# Minibinder substitutions at the TusB interface

The target is the sulfurtransferase complex subunit TusB from unclassified Candidatus Rokubacteria.

Target sequence: MTTVLHLYKGGDAGLALAAIERARAAGDQVRVALLHGATLSMLPAGVRVQRVPEDLTWEALLEQIFASDQVVTW

Starting minibinder sequence: SRQFIKLFLQTMIELNKLLIKRAGGKQTPAVKAAEKAVKEGEEALENDSPDIHEIAVEAGQALAALFNELTGRPFKVIFIDLQ

Structure prediction before any mutation:
Amino acid sequence: MTTVLHLYKGGDAGLALAAIERARAAGDQVRVALLHGATLSMLPAGVRVQRVPEDLTWEALLEQIFASDQVVTW
Amino acid sequence: SRQFIKLFLQTMIELNKLLIKRAGGKQTPAVKAAEKAVKEGEEALENDSPDIHEIAVEAGQALAALFNELTGRPFKVIFIDLQ
Repeated sequence: MTTVLHLYKGGDAGLALAAIERARAAGDQVRVALLHGATLSMLPAGVRVQRVPEDLTWEALLEQIFASDQVVTW
Repeated sequence: SRQFIKLFLQTMIELNKLLIKRAGGKQTPAVKAAEKAVKEGEEALENDSPDIHEIAVEAGQALAALFNELTGRPFKVIFIDLQ
């Protein structure tokens, strides 16, 4: 099982959503961290979303980066 | 866009700072590169440097090197915003 962390700071939402759905459909464990007040609507069910720093501290985000097999930024 | 490059650089600065702290005062070449990337990145954001794209790329490279040094794992971060 591959763990993929998406860091979203306001990039192309359509491309990010497509990439997230592809990873989820492939059976990856997908997490999304929203940075700098960014929002991302229409996320698929089963994708864990956390806001930095409101829901997840910067330090805890770093721990998730260490634990992930892949990190993708948007 | 320039705004996305600035946000990317801000993210790289924060992550490099955390990795430097995790390094615990070591002064390896990777730590020094990360420290330089933080300093140059913060100056570029403050001054709206015309070189901000190059500085952002360098910050990502420094992060990858320090990540690899601290974890022993190959760098697996994908930087979509710089394309």

All structures and rankings here come from computation rather than from binding measurements.

## The binder's helices and strand

Candidate 1, L15K+L19Y, ranks lower than the starting design, which remains the parent sequence. Neither design docks reliably, so contacts cannot explain the drop. Both substitutions replace leucines on binder helix 1 with more polar side chains, which may spoil a hydrophobic face.

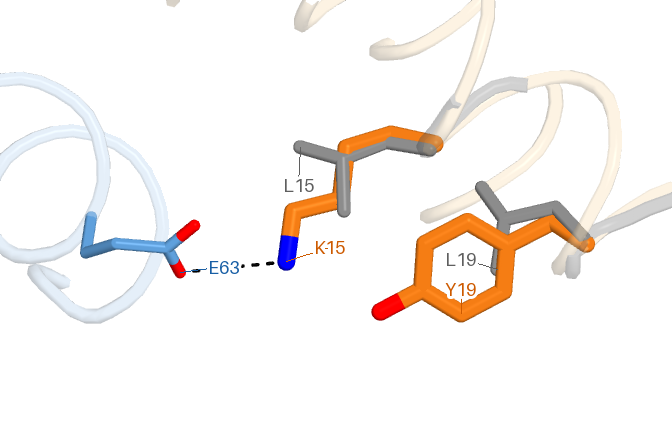
L15K+L19Y near target E63, with the old binder overlaid on the new pose, old side chains in gray, new ones in orange and target residues in blue. Here and below, any dashes link polar atoms that lie close in one sampled model; some don't hold up in repeat predictions, and the text doesn't count them.

Candidate 2, L7E+L18T+F67Q, is predicted to be damaging and is set aside. It trades hydrophobic side chains on binder helices 1 and 3 for charged or polar ones. Lost nonpolar surface is a plausible cause, but there is no dependable model of the complex to confirm it.

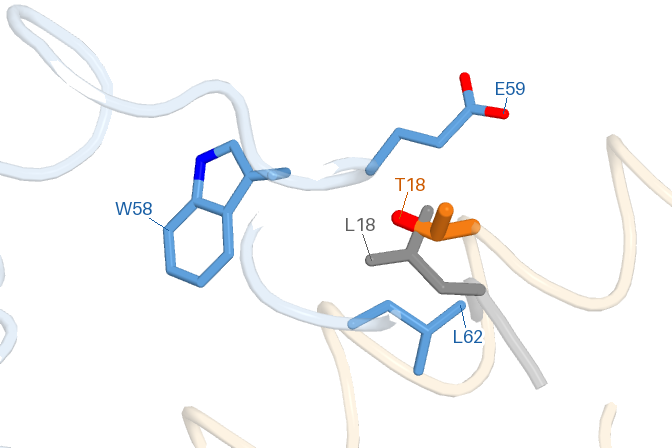
L18T with target W58, E59 and L62.

With K76H, candidate 3 ranks about level with the parent sequence, which keeps its lysine. The substitution puts a shorter, mostly neutral side chain on the binder's strand, and the binder's placement stays uncertain.

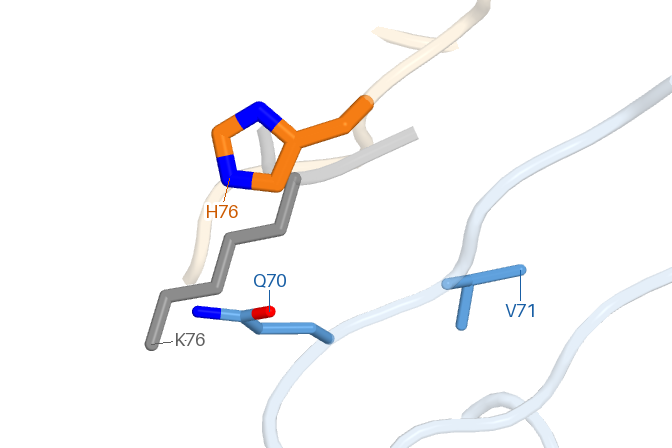
K76H beside target Q70 and V71, with the old binder overlaid on the new pose.

E14Y, in candidate 4, is predicted to be tolerated but is not carried forward. An aromatic ring replaces an acid on binder helix 1, again without a trustworthy pose from which to read contacts.

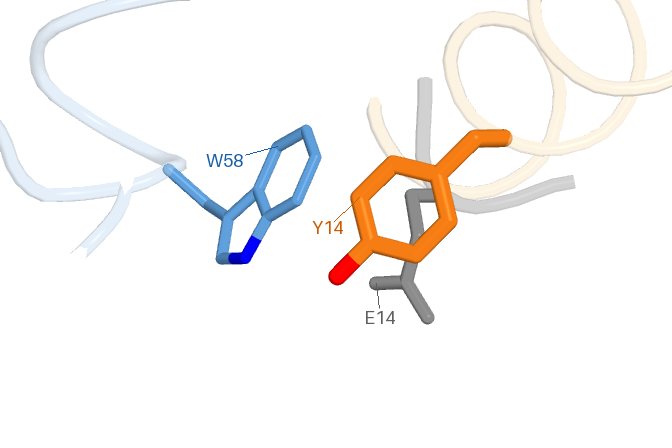
E14Y with target W58.

## Around target K9 and T73

Candidate 5, F8G+F79I, leaves the ranking essentially unchanged and is not kept. Unlike the parent sequence, it can be placed on the target, although G8 on binder helix 1 only grazes target K9, and I79 on the strand only grazes target T73.

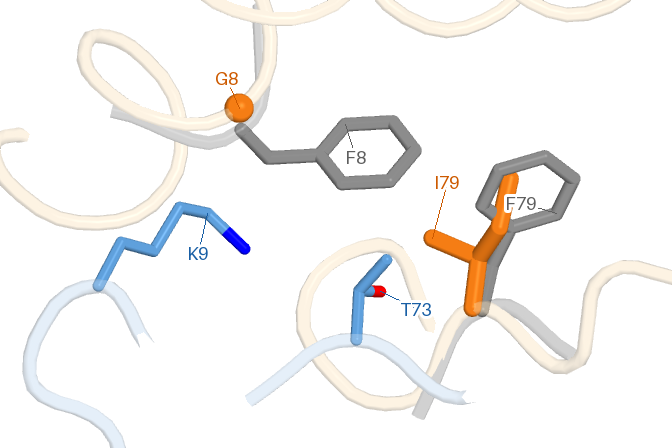
F8G+F79I with target K9 and T73.

Candidate 6, F4S+F8A, ranks higher and becomes the parent sequence. Where the starting design has no settled pose, this one docks with binder S4 and A8 both lightly touching target K9. Removing the bulky rings may let helix 1 settle against that target loop, though the effects of the two substitutions cannot be separated.

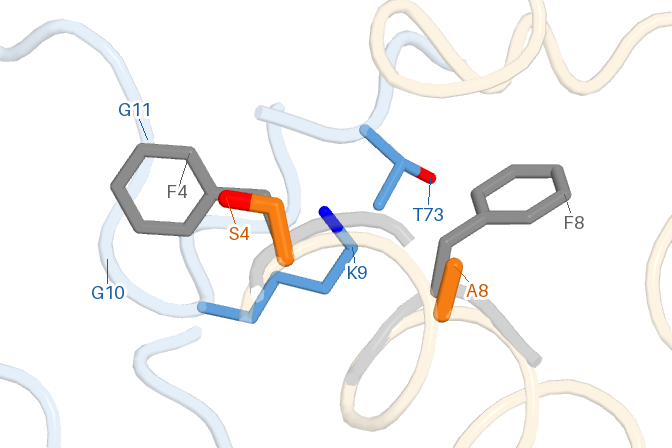
F4S+F8A with target K9, G10, G11 and T73.

## Target H36 and the strand pairing

L7Y+I78P ranks candidate 7 lower, so the parent sequence stands. Beforehand, binder L7 rests against target K9 and H36, and the backbone of binder I78 hydrogen bonds to that of target V71 and T73. Afterward, the binder has no reliable placement. Proline lacks an amide hydrogen and fits poorly within a strand, so it probably disrupts the pairing, while tyrosine may also crowd the target loops.

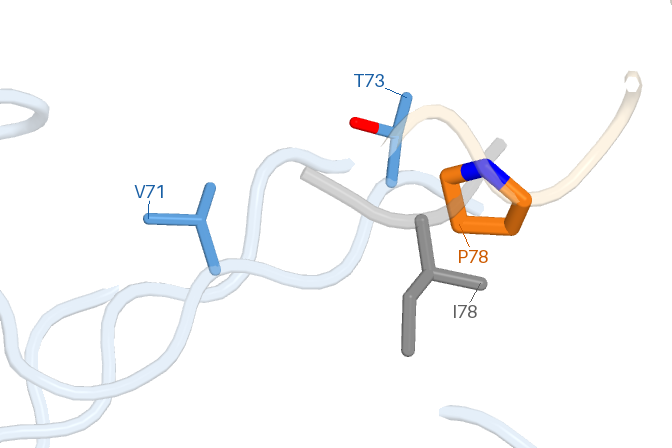
I78P with target V71 and T73, the variant overlaid on the earlier design's pose.

Candidate 8, T11S+I78K, is predicted to be damaging and is dropped. In the parent sequence, binder T11 nestles against target L35 and W58 and hydrogen bonds to target H36, whereas the variant's pose is uncertain. Serine keeps the hydroxyl but loses the methyl group that probably suits this partly nonpolar site. Lysine can still pair through its backbone but favors strands less than isoleucine does, so either substitution could be responsible.

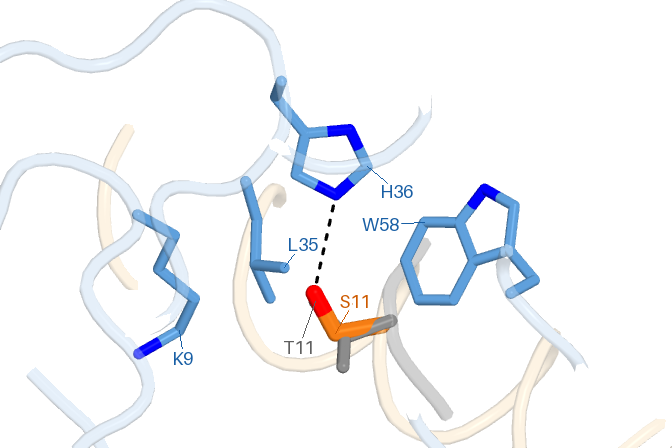
T11S with target K9, L35, H36 and W58.

## From the target's F66 helix to its strand

Candidate 9 carries L63F+F75I+K76R and ranks higher, so all three enter the parent sequence. On binder helix 3, F63 reaches target L62, where leucine makes no consistent contact. Binder loop residue 75 still only brushes target I65, and now V71 too. Binder R76 lies against target Q70 and pairs with the backbone of target V71, replacing lysine's faint contacts with target D69 and V71.

Elsewhere, binder R73 gains a hydrogen bond to the backbone of target S68 and binder I78 meets target V72, while binder R22 leaves target L62. Broader packing and longer strand pairing could explain the gain, but no single substitution can be credited.

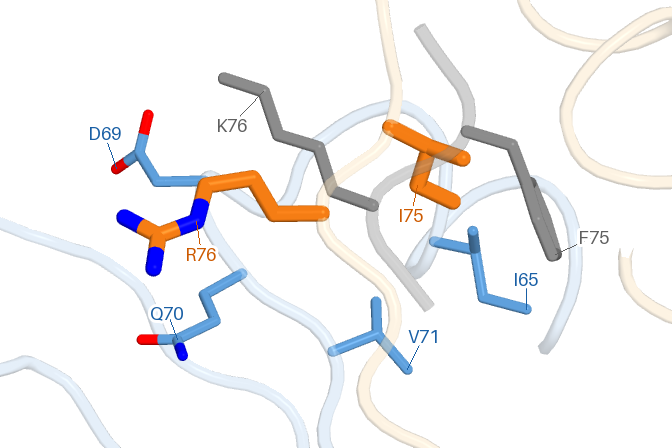
K76R+F75I with target I65, D69, Q70 and V71.

A8I+T71Y puts candidate 10 lower in the ranking and is not kept. Binder I8 presses on target K9 and T73, where alanine only skims K9, and Y71 on helix 3 contacts target F66 as threonine does. Binder I75 gains packing with target I65, but the hydrogen bond from binder T11 to target H36 disappears, along with the packing of binder F79 on target T73 and the salt bridge from binder D81 to target K9. The larger side chains may push their neighbors out of position.

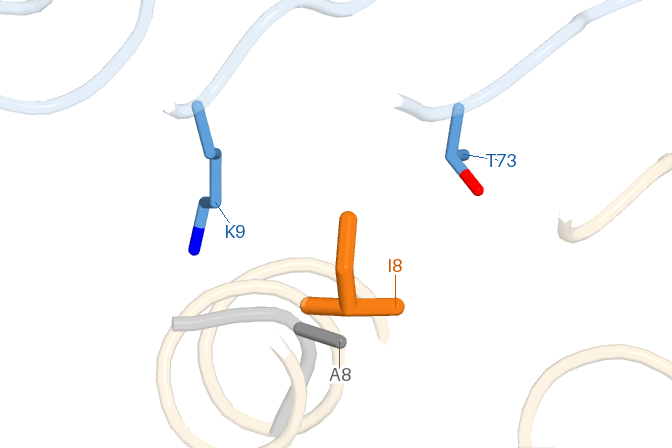
A8I with target K9 and T73.

Candidate 11, T71A+R76E, ranks far higher and is the new parent sequence. Binder A71 retains the contact with target F66. Binder E76 keeps the backbone pairing with target V71, extends it to target D69, and hydrogen bonds to target Q70 in place of arginine's packing. Binder L70 and I75 close in on target F66, and binder R73 forms a salt bridge with target D69, although binder F63 loses target L62. Alanine's small size may let the end of helix 3 approach more closely, but it is not tested alone.

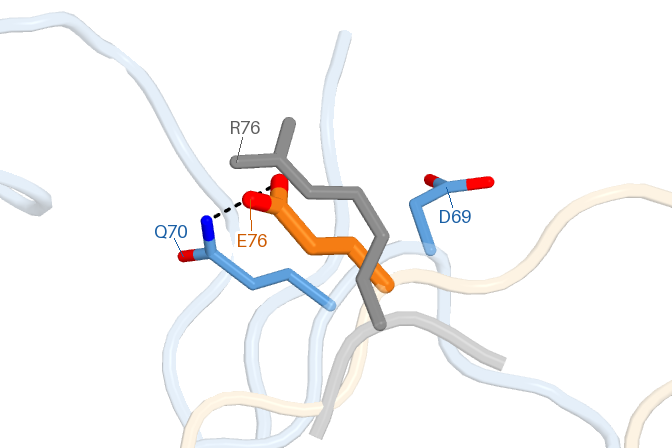
R76E with target D69 and Q70.

## The target helix from W58 to F66

E14D alone, in candidate 12, is predicted to be strongly damaging, and the parent sequence keeps E14. Binder E14 lies against target W58, which aspartate hardly reaches. Binder A8 also loses its packing with target K9, and binder T11 with target L35. Since the charge is unchanged, length is the likely issue: glutamate's extra methylene can rest on the indole ring. The earlier tolerance of tyrosine fits this reading, though it comes from a design without a reliable pose.

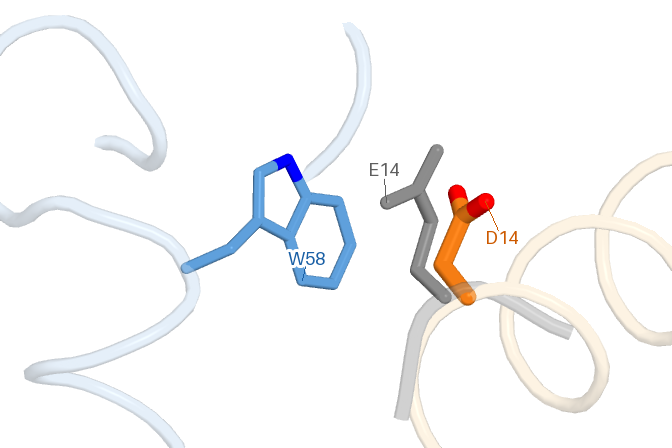
E14D with target W58.

Candidate 13, F67L, is predicted to be strongly advantageous and is carried forward. Both side chains at this position on binder helix 3 sit against target I65 and F66, and the only other contact change is that binder A8 loses its packing with target K9. The contacts therefore do not explain so large a gain. Leucine may simply fit the hydrophobic patch more easily than a rigid ring does.

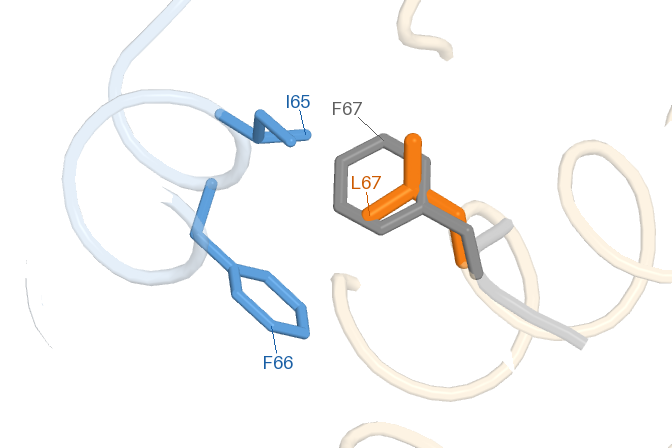
F67L with target I65 and F66.

## The paired strands and the rim at target E63

Candidate 14, E76R+I80K, ranks about the same as the parent sequence and does not replace it. Binder R76 loses the hydrogen bond to target Q70 but stays paired with the backbone of target D69 and V71. Binder K80, like isoleucine, bonds to the backbone of target T73 and leans on target W74. Backbone bonds can survive a change of side chain, and lysine's aliphatic stem probably supplies the packing.

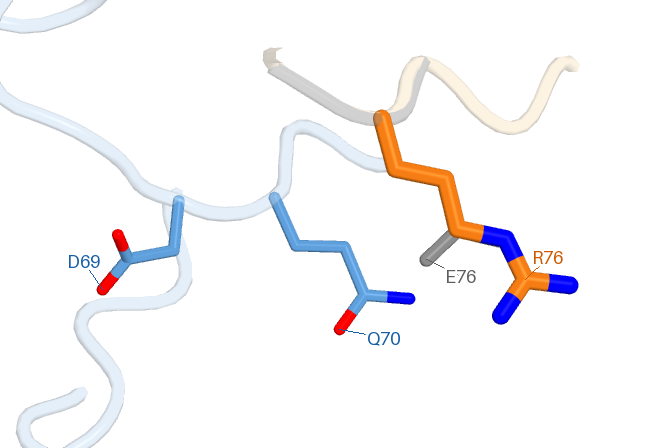
E76R with target D69 and Q70.

R22M is predicted to be tolerated in candidate 15, and the parent sequence stays as it is. On binder helix 1, methionine gives up arginine's salt bridge to target E63 but preserves the contact with target F66. Binder L18 gains packing with target L62, and binder S4 a backbone hydrogen bond to target K9. Either these offset the loss or the salt bridge contributes little.

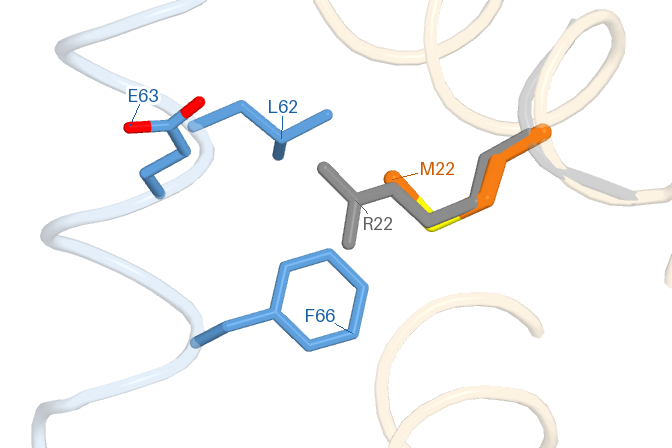
R22M with target L62, E63 and F66.

For candidate 16, S49D+I78V, the ranking hardly moves, and neither substitution is kept. Binder loop position 49 has no lasting target contact with either side chain. Binder V78 maintains the backbone pairing with target V71 and T73 and the packing with target V72, while binder E76 takes over the packing against target Q70. Valine is β-branched and hydrophobic like isoleucine, which probably lets it support the strand better than proline or lysine.

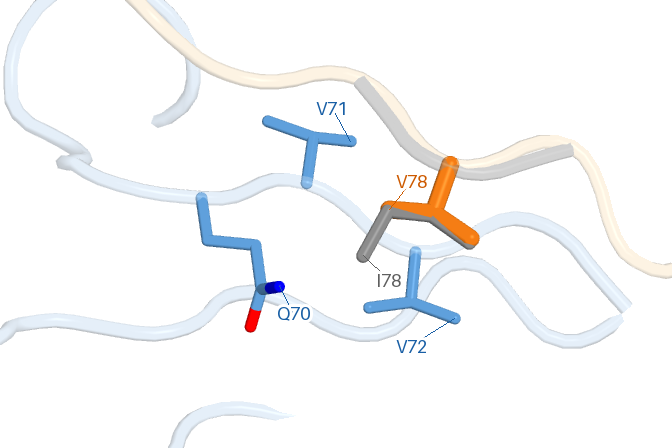
I78V with target Q70, V71 and V72.

Candidate 17, Q61E+E76R, ranks alongside the parent sequence and is not adopted. Position 61 on binder helix 3 makes no sustained target contact before or after. Binder R76 again keeps the backbone pairing and loses the hydrogen bond to target Q70. This repeated tolerance of arginine suggests that T71A matters more than R76E in candidate 11, although other substitutions accompany each comparison.

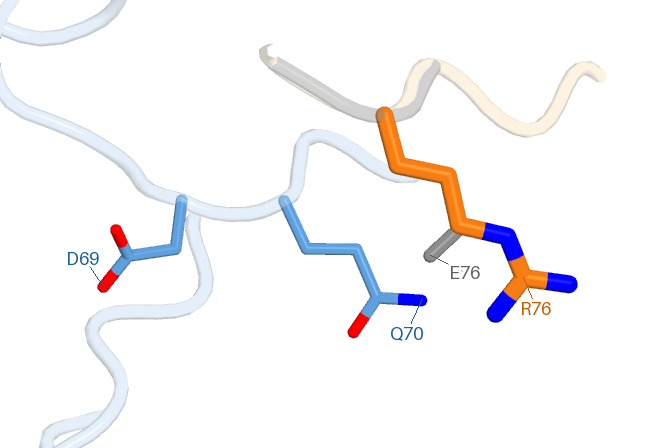
E76R beside target D69 and Q70.

## The whole interface

The best design overall is candidate 13, which ranks far higher than the start and has a confidently predicted interface. It differs from the starting design by F4S+F8A+L63F+F67L+T71A+F75I+K76E.

Final sequence: SRQSIKLALQTMIELNKLLIKRAGGKQTPAVKAAEKAVKEGEEALENDSPDIHEIAVEAGQAFAALLNELAGRPIEVIFIDLQ

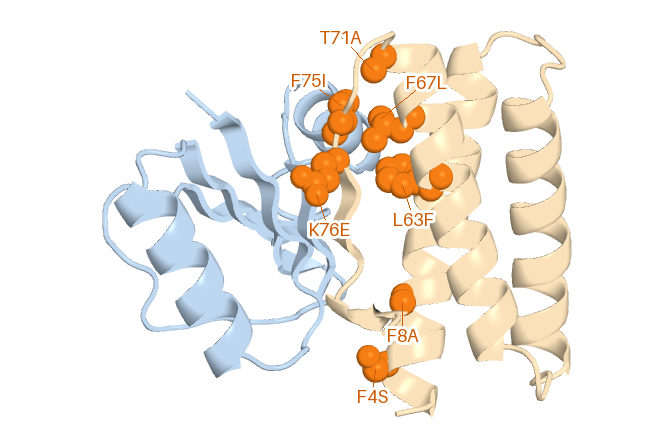
The final complex, with the target in pale blue, the binder in pale orange and side chains that differ from the start as orange spheres.

The predictions favor a binder that covers the target helix from W58 to F66 with hydrophobic side chains. Binder L15, L18 and L19 do this from helix 1, while F63, L67, L70, A71 and I75 gather around target I65 and F66. The clearest preferences, each from a single substitution, are leucine over phenylalanine at binder position 67 and glutamate over aspartate at 14, apparently for its reach to target W58. Combined substitutions point less firmly to small residues at binder positions 4, 8 and 71.

They also favor backbone pairing between binder residues 76 to 81 and target D69 to T73. Binder position 78 suits isoleucine or valine, whereas 76 accepts either charge and 80 accepts lysine. Polar contacts flank this pairing in the model: binder T11 with target H36, binder R73 with target D69, and binder D81 with target K9.

The predictions argue most directly against shortening binder E14. With the caution due to combined substitutions, they also disfavor proline or lysine at binder position 78, added bulk at 8 and 71, and polar replacements for the hydrophobic helix residues that face the target.